Client: The target is a bacterial nucleotidyltransferase domain-containing protein.

Target sequence: MIKKNENPSNGLSQDDKESIVRILLEQKTIEKILLFGSRARKDYKSTSDIDIAIVDAQWTDRDINLAKDALEEKIKTPLKIDLVNYHGLKNERLKQHILGDGQVLYDSRKNP

Starting nanobody, numbered sequentially rather than by an antibody scheme: QVQLVESGGGLAKPGGSLRLSCVATGTLSNINSMGWYRQAPGKDRELVAEIFRSGGRYYADSVKGRFTISRDDAKNAVYLQMSDLKSEDTAVYYCNIKIQRPRGPSPETYDYWGQGTRVTVSS

This is the structural model for those sequences.
Amino acid sequence: MIKKNENPSNGLSQDDKESIVRILLEQKTIEKILLFGSRARKDYKSTSDIDIAIVDAQWTDRDINLAKDALEEKIKTPLKIDLVNYHGLKNERLKQHILGDGQVLYDSRKNP
Amino acid sequence: QVQLVESGGGLAKPGGSLRLSCVATGTLSNINSMGWYRQAPGKDRELVAEIFRSGGRYYADSVKGRFTISRDDAKNAVYLQMSDLKSEDTAVYYCNIKIQRPRGPSPETYDYWGQGTRVTVSS
Repeated sequence: MIKKNENPSNGLSQDDKESIVRILLEQKTIEKILLFGSRARKDYKSTSDIDIAIVDAQWTDRDINLAKDALEEKIKTPLKIDLVNYHGLKNERLKQHILGDGQVLYDSRKNP
Repeated sequence: QVQLVESGGGLAKPGGSLRLSCVATGTLSNINSMGWYRQAPGKDRELVAEIFRSGGRYYADSVKGRFTISRDDAKNAVYLQMSDLKSEDTAVYYCNIKIQRPRGPSPETYDYWGQGTRVTVSS
């Protein structure tokens, strides 16, 4: 049995993951991109949002807003993508969940 | 007119190295990204590496840690340093430059492609 390189624990196709990451990198360099929320916890439905955290101290709220606009214009999936700035979050419990449960979609140290 | 000229392909032994080069002739503006794709016989063309205007770099999982992309903006050039080559790296490698067209409410990306350079890794 041959399956596509879809991640079965989060339901993202490899094409969707690649598209999200490449659209975000087009905007600005990024240290790390994490998937969080129901997809990262493995309690998602096929219609669940895609929750993405940018982990990079140089990203601003303006960068996030521009990146959201770029995703809305270019992404082909009909699913809603929520994008947050990890270092801009004030909720320490949420930040801990993002780092603890998050699945790595991109790590610049592995893309030198 | 813009043309992409690839060089640096050839024959390598497993574990060997090659450096691919791509130089654009003519004037390019609004470069969105530069990258390398490859196509092995009987397979679909696949992304290998991409470097964005931002400086961000993206690699396919199959080449991470072995290949490094770089660019030289003064020469309108993009490079692929290939190390630890494997037989599965055998393919025609294509240079790609994406530009963002400046007019309209939703800018459209246009692709330039090279004619390809062959890389063969002998088993």

Consultant: All structures and binding effects here are computed predictions, not laboratory measurements.

Client: How does E50I/Y59F fare?

Consultant: Predicted affinity falls sharply. In the starting nanobody, our template, CDR2 residue Glu50 forms a salt bridge with target Arg22, while Tyr59 hydrogen-bonds to the target's Asn111 and Pro112. Isoleucine removes the charge, phenylalanine removes the hydroxyl, and the candidate has no reliable placement. Either loss could be responsible.

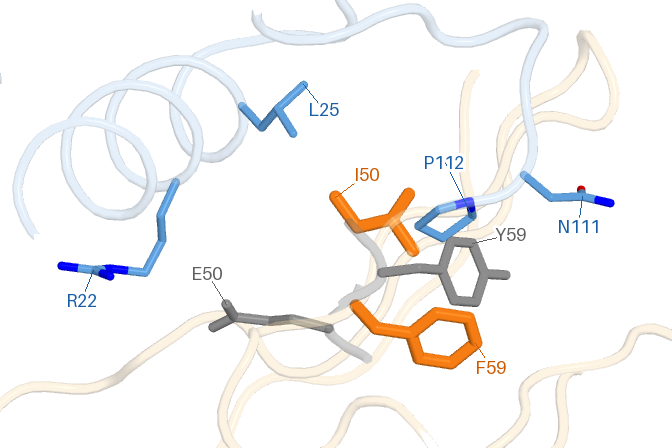
E50I/Y59F is shown with old side chains in gray, new ones in orange, and target Arg22, Leu25, Asn111 and Pro112 in blue. Only one of the repeated predictions is pictured each time, with dashes for its possible hydrogen bonds; the text goes by what most predictions agree on, which may be fewer bonds.

Client: What about G55R/Y59L?

Consultant: It comes out far behind in the prediction, with no convincing binding mode. Binder Gly55 only grazes target Thr29, and arginine may not fit there. Leucine also removes the ring that lay against target Asn111 and Pro112, so the blame cannot be assigned.

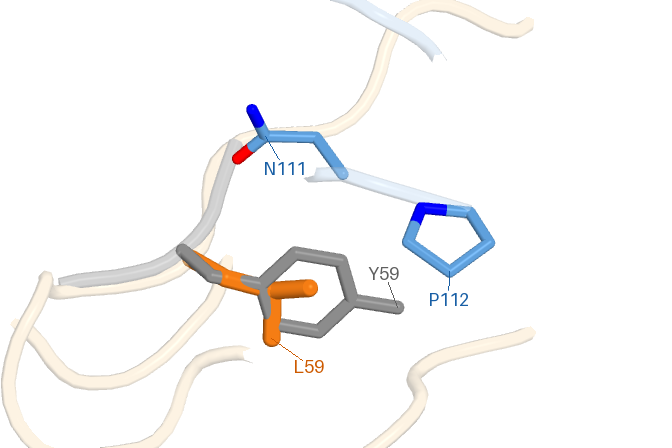
Y59L is overlaid on the template's pose beside target Asn111 and Pro112.

Client: And F52Y alone?

Consultant: It is predicted to diminish binding greatly. Binder Phe52 rests against Arg22, Leu25 and Glu26 on a target helix. Tyrosine touches the same residues, so the contacts don't explain the drop. Its hydroxyl may be costly to bury.

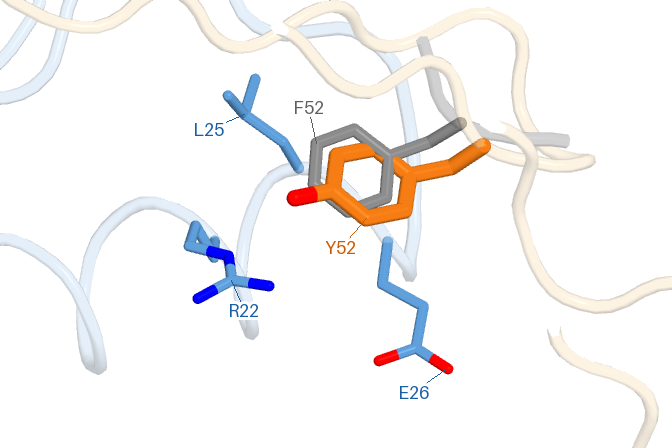
F52Y appears with target Arg22, Leu25 and Glu26.

Client: What does Y58M/E108D do?

Consultant: Predicted affinity rises, and this candidate becomes the template. Binder Tyr58 spread across target Glu18, Val21, Arg22, Leu25 and Tyr106, whereas methionine settles on just Val21 and Arg22. In CDR3, Glu108 had no steady partner, and Asp108 brushes target Lys76.

Elsewhere, binder Glu50 and Lys98 now press against target Arg22, and binder Gln100 hydrogen-bonds to target Lys74. Binder Asn32 loses its hydrogen bond to target Glu26, and binder Leu47 leaves Arg22. A flexible methionine may let its neighbors fit better around that arginine, but neither mutation can be credited separately.

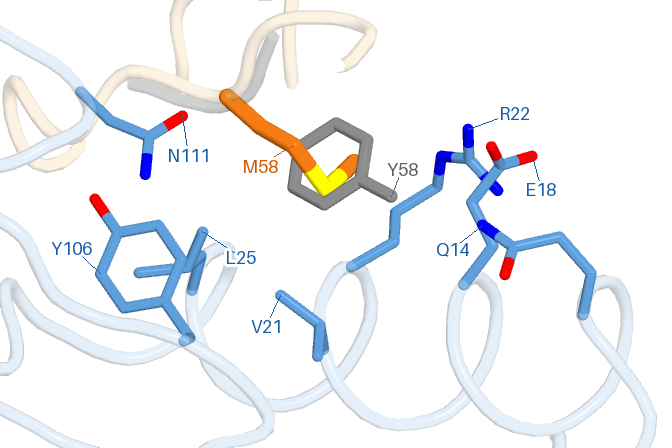
Y58M is shown among target Glu18, Val21, Arg22, Leu25 and Tyr106.

Client: How does S54T compare with that template?

Consultant: It comes out ahead in the prediction, so the template now carries S54T/Y58M/E108D. At this CDR2 position, serine and threonine both hydrogen-bond to the backbone of target Leu25 and lean against target Lys28. The unchanged contacts offer no explanation, though threonine's extra methyl might steady the hydroxyl in a useful orientation.

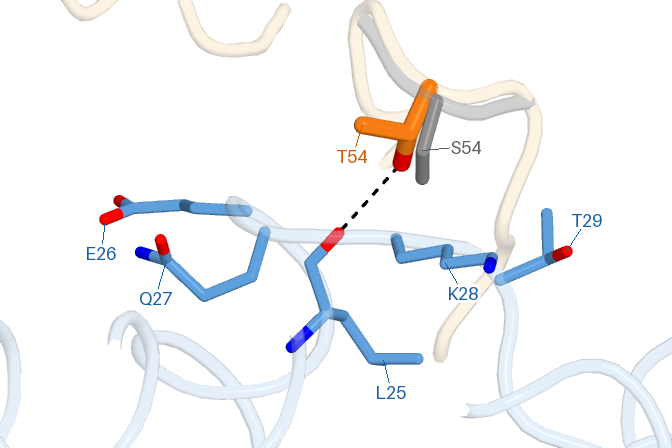
S54T appears beside the target stretch from Leu25 to Thr29.

Client: What happens with M58I/Y59W?

Consultant: Predicted affinity falls steeply. The template's Met58 sits against target Val21 and Arg22, and its Tyr59 holds the target's C-terminal end, but this candidate finds no dependable arrangement. Isoleucine's branching or tryptophan's bulk could each disturb that fit.

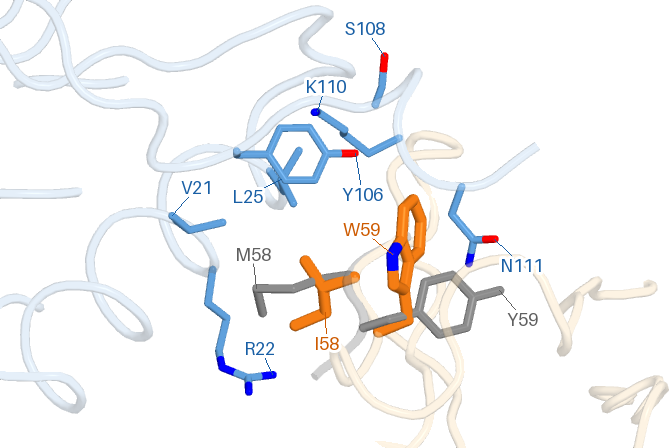
M58I/Y59W is drawn with target Val21, Arg22, Leu25, Tyr106 and Asn111.

Client: And N32Y, in CDR1?

Consultant: This one lands far behind in the prediction. The template's Asn32 only skims target Glu26 and Lys74, yet with tyrosine the complex becomes uncertain. A lightly engaged position may still lack room for a ring.

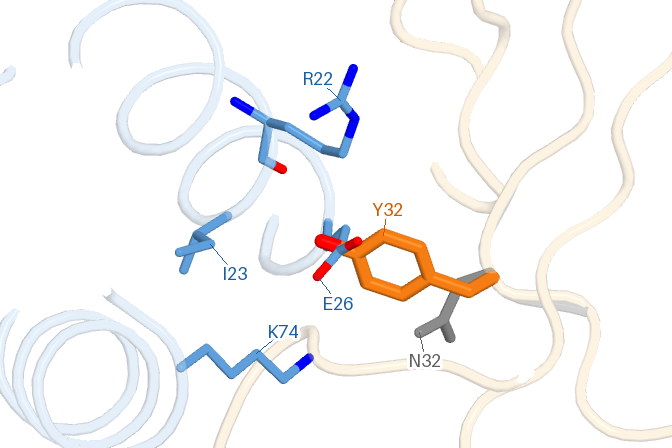
N32Y is overlaid on the template's pose near target Arg22, Ile23, Glu26 and Lys74.

Client: What comes of Y59P/P107I?

Consultant: The pair is predicted to diminish binding substantially. Binder Pro59 still touches target Asn111, but the backbone hydrogen bond is gone, as are the contacts with target Pro112. Proline has neither a backbone NH nor a hydroxyl to donate. In CDR3, Ile107 gives up Pro107's faint contact with target Glu73.

Binder Tyr37 and Lys98 also disengage from target Arg22. A new salt bridge from binder Asp61 to target Lys17 apparently cannot compensate.

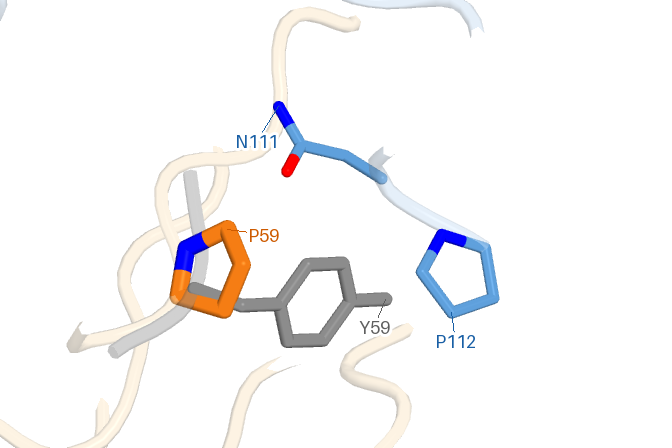
Y59P appears with target Asn111 and Pro112.

Client: How about T54A/K98G?

Consultant: There is a large fall in predicted affinity. Binder Ala54 stays against target Lys28 but, lacking a hydroxyl, loses the hydrogen bond to target Leu25. In CDR3, Gly98 cannot replace lysine's contact with target Arg22. The binder also loses Tyr37's hydrogen bond to that arginine, Leu47's contact with target Glu18, and Tyr59's packing against target Pro112. This candidate cannot tell us each mutation's share.

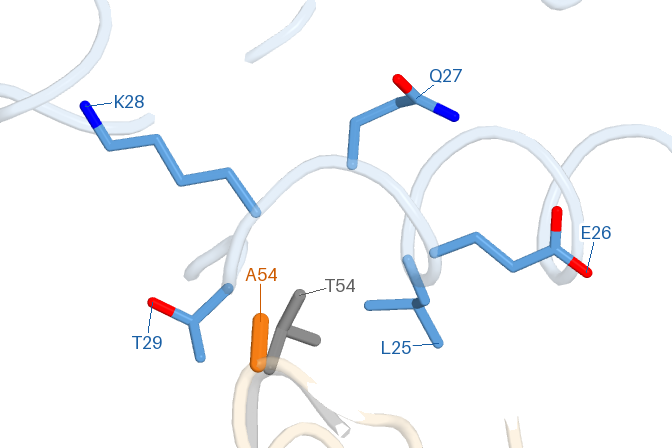
T54A is shown alongside target Leu25 through Thr29.

Client: Where does M58I/Y59N end up?

Consultant: Far behind the template in the prediction. Binder Ile58 keeps target Val21 but trades Arg22 for Leu25. Binder Asn59 retains only the backbone hydrogen bond to target Asn111, which needs no ring. The binder's Tyr37 hydrogen bond and Glu50 packing at target Arg22 disappear, along with Leu47's contact with target Glu18. Binder Asn32 and Pro107 engage target Glu26 and Glu73 respectively, seemingly too little to make up the difference.

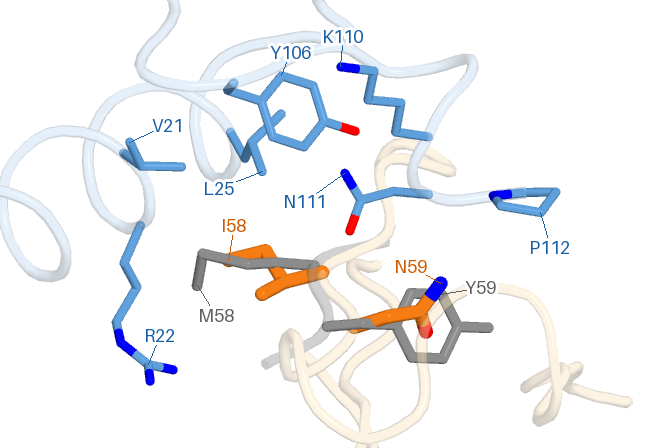
M58I/Y59N appears with target Val21, Arg22, Leu25, Asn111 and Pro112.

Client: What is the effect of F52M?

Consultant: Predicted affinity falls. Binder Met52 keeps phenylalanine's contacts with target Arg22 and Leu25 but misses Glu26. Binder Thr54 picks up that glutamate, and binder Met58 reaches target Glu18 and Leu25. Even so, a flexible chain seems to cover this helix less well than a flat ring.

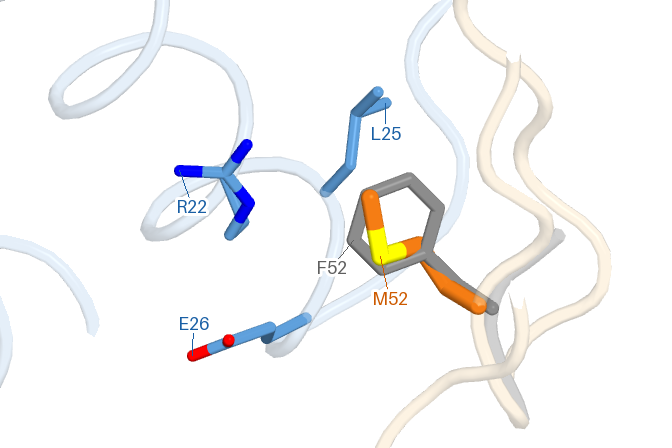
F52M is drawn against target Arg22, Leu25 and Glu26.

Client: And F52Y, now on the current template?

Consultant: Again it is predicted to diminish binding greatly. This time binder Tyr52 keeps target Arg22 and Leu25 but loses Glu26, which binder Asn32, Arg53 and Thr54 engage instead. Binder Met58 slips off target Arg22, and Tyr59 no longer lies against target Pro112. The same result in both backgrounds suggests that the added hydroxyl itself is unwelcome.

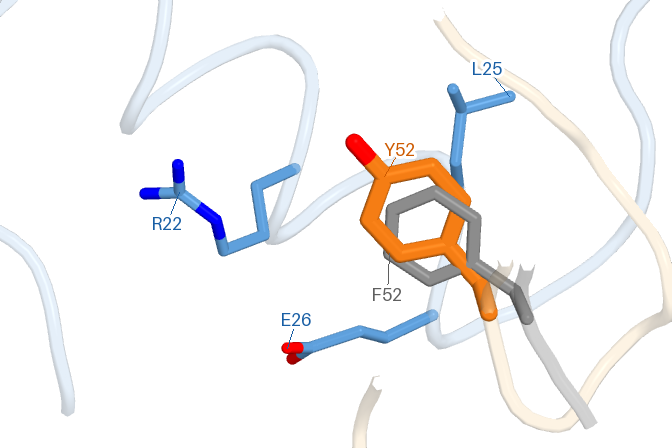
F52Y is shown beside target Arg22, Leu25 and Glu26.

Client: What does F52K/P107N give?

Consultant: A steep fall in predicted affinity, and no trustworthy placement. Lysine replaces the binder's Phe52 ring with a positive charge near target Arg22, which is plausibly unfavorable. Binder Pro107 only grazed target Glu73, but replacing it could loosen CDR3, so both may contribute.

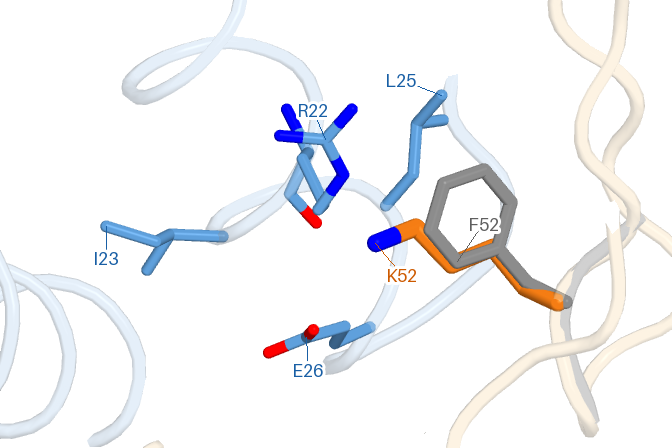
F52K is overlaid on the template's pose with target Arg22, Ile23, Leu25 and Glu26.

Client: How does T54I do?

Consultant: It comes out a long way behind in the prediction. Binder Ile54 keeps target Lys28 and adds Gln27, but loses the hydrogen bond to the backbone of target Leu25. Isoleucine is branched like threonine, so the missing hydroxyl is the likely cause, although extra bulk may matter too.

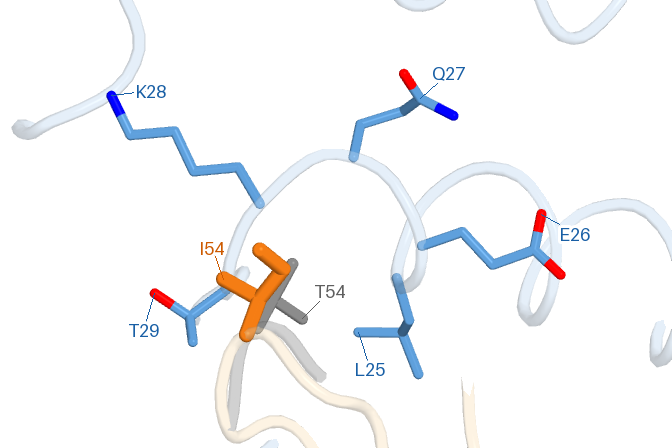
T54I appears with target Leu25, Gln27 and Lys28.

Client: What about G56L?

Consultant: Predicted affinity falls sharply. Gly56 in the binder's CDR2 just brushes target Thr29, and with leucine no clear docking emerges. The loop may need glycine's small size or its unusual backbone freedom.

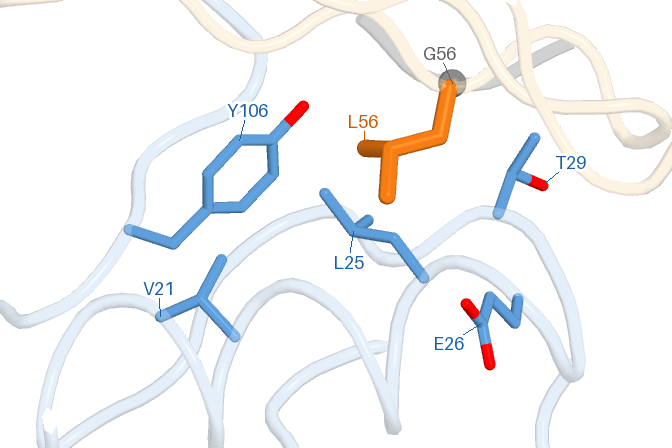
G56L is overlaid on the template's pose near target Leu25, Thr29 and Tyr106.

Client: And K98G by itself?

Consultant: It is predicted to diminish binding severely. Binder Lys98 sits close to the like-charged target Arg22, so removing it might look helpful. But it also lies against that arginine, and with glycine the binder has no settled position. The packing may outweigh the repulsion, or glycine may make the base of CDR3 too flexible.

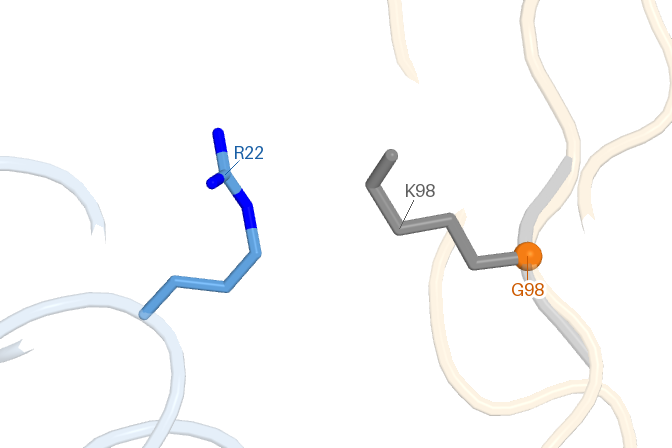
K98G is overlaid on the template's pose beside target Arg22.

Client: How does G56H fare?

Consultant: It trails far behind in the prediction. Where binder Gly56 lightly touched target Thr29, histidine leaves the complex unresolved. A polar ring does as poorly as leucine, which points to size or backbone shape more than polarity.

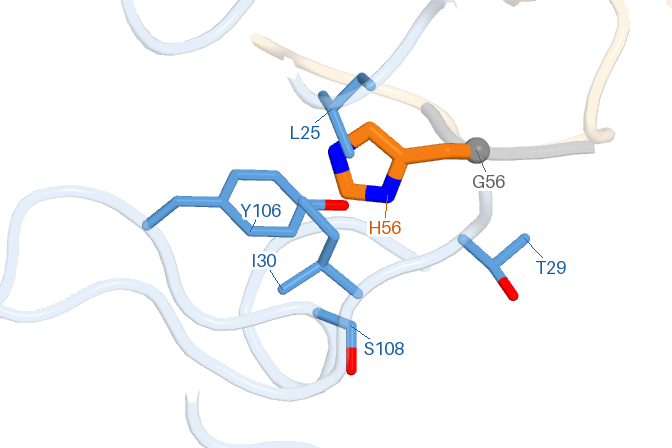
G56H is overlaid on the template's pose near target Leu25, Thr29, Ile30 and Tyr106.

Client: Which design is best overall?

Consultant: The template carrying S54T/Y58M/E108D. It comes out far ahead of the starting nanobody in the prediction, with a confidently modelled interface.

Its sequence is: QVQLVESGGGLAKPGGSLRLSCVATGTLSNINSMGWYRQAPGKDRELVAEIFRTGGRMYADSVKGRFTISRDDAKNAVYLQMSDLKSEDTAVYYCNIKIQRPRGPSPDTYDYWGQGTRVTVSS

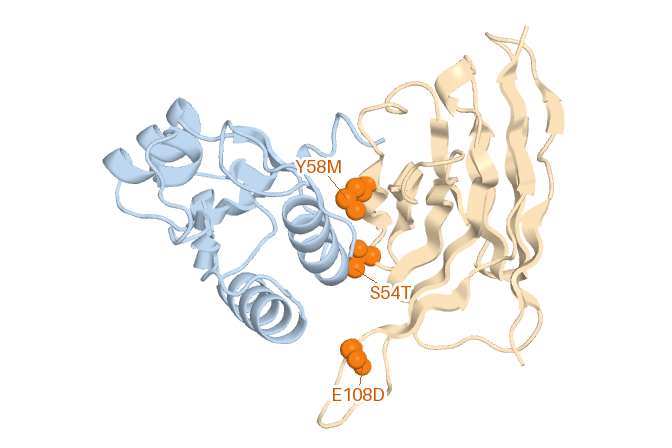
The whole final complex shows the target in pale blue and the binder in pale orange, with side chains that differ from the start as orange spheres.

Client: So what does this target want from a binder?

Consultant: The predictions favor surrounding target Arg22. The binder offers it a negative charge from Glu50, a hydrogen bond from framework Tyr37, and packing from Phe52, Met58 and Lys98, while Leu47 covers nearby target Glu18. Binder position 52 does best with a plain aromatic ring, and position 54 with a small hydroxyl side chain, preferably threonine, that reaches the backbone of target Leu25. Flexible methionine suits position 58, though it shares its credit with Asp108.

Toward the target's C-terminus, the backbone of binder Arg57 bonds to target Tyr106, and binder Tyr59 holds target Asn111 and Pro112. Keeping that tyrosine looks prudent, although it is only ever replaced alongside another mutation, as is Glu50.

The predictions argue against tyrosine or methionine at binder position 52, losing the hydroxyl at 54, bulky residues at 32 or 56, and cutting Lys98 back to glycine to relieve an apparent charge clash.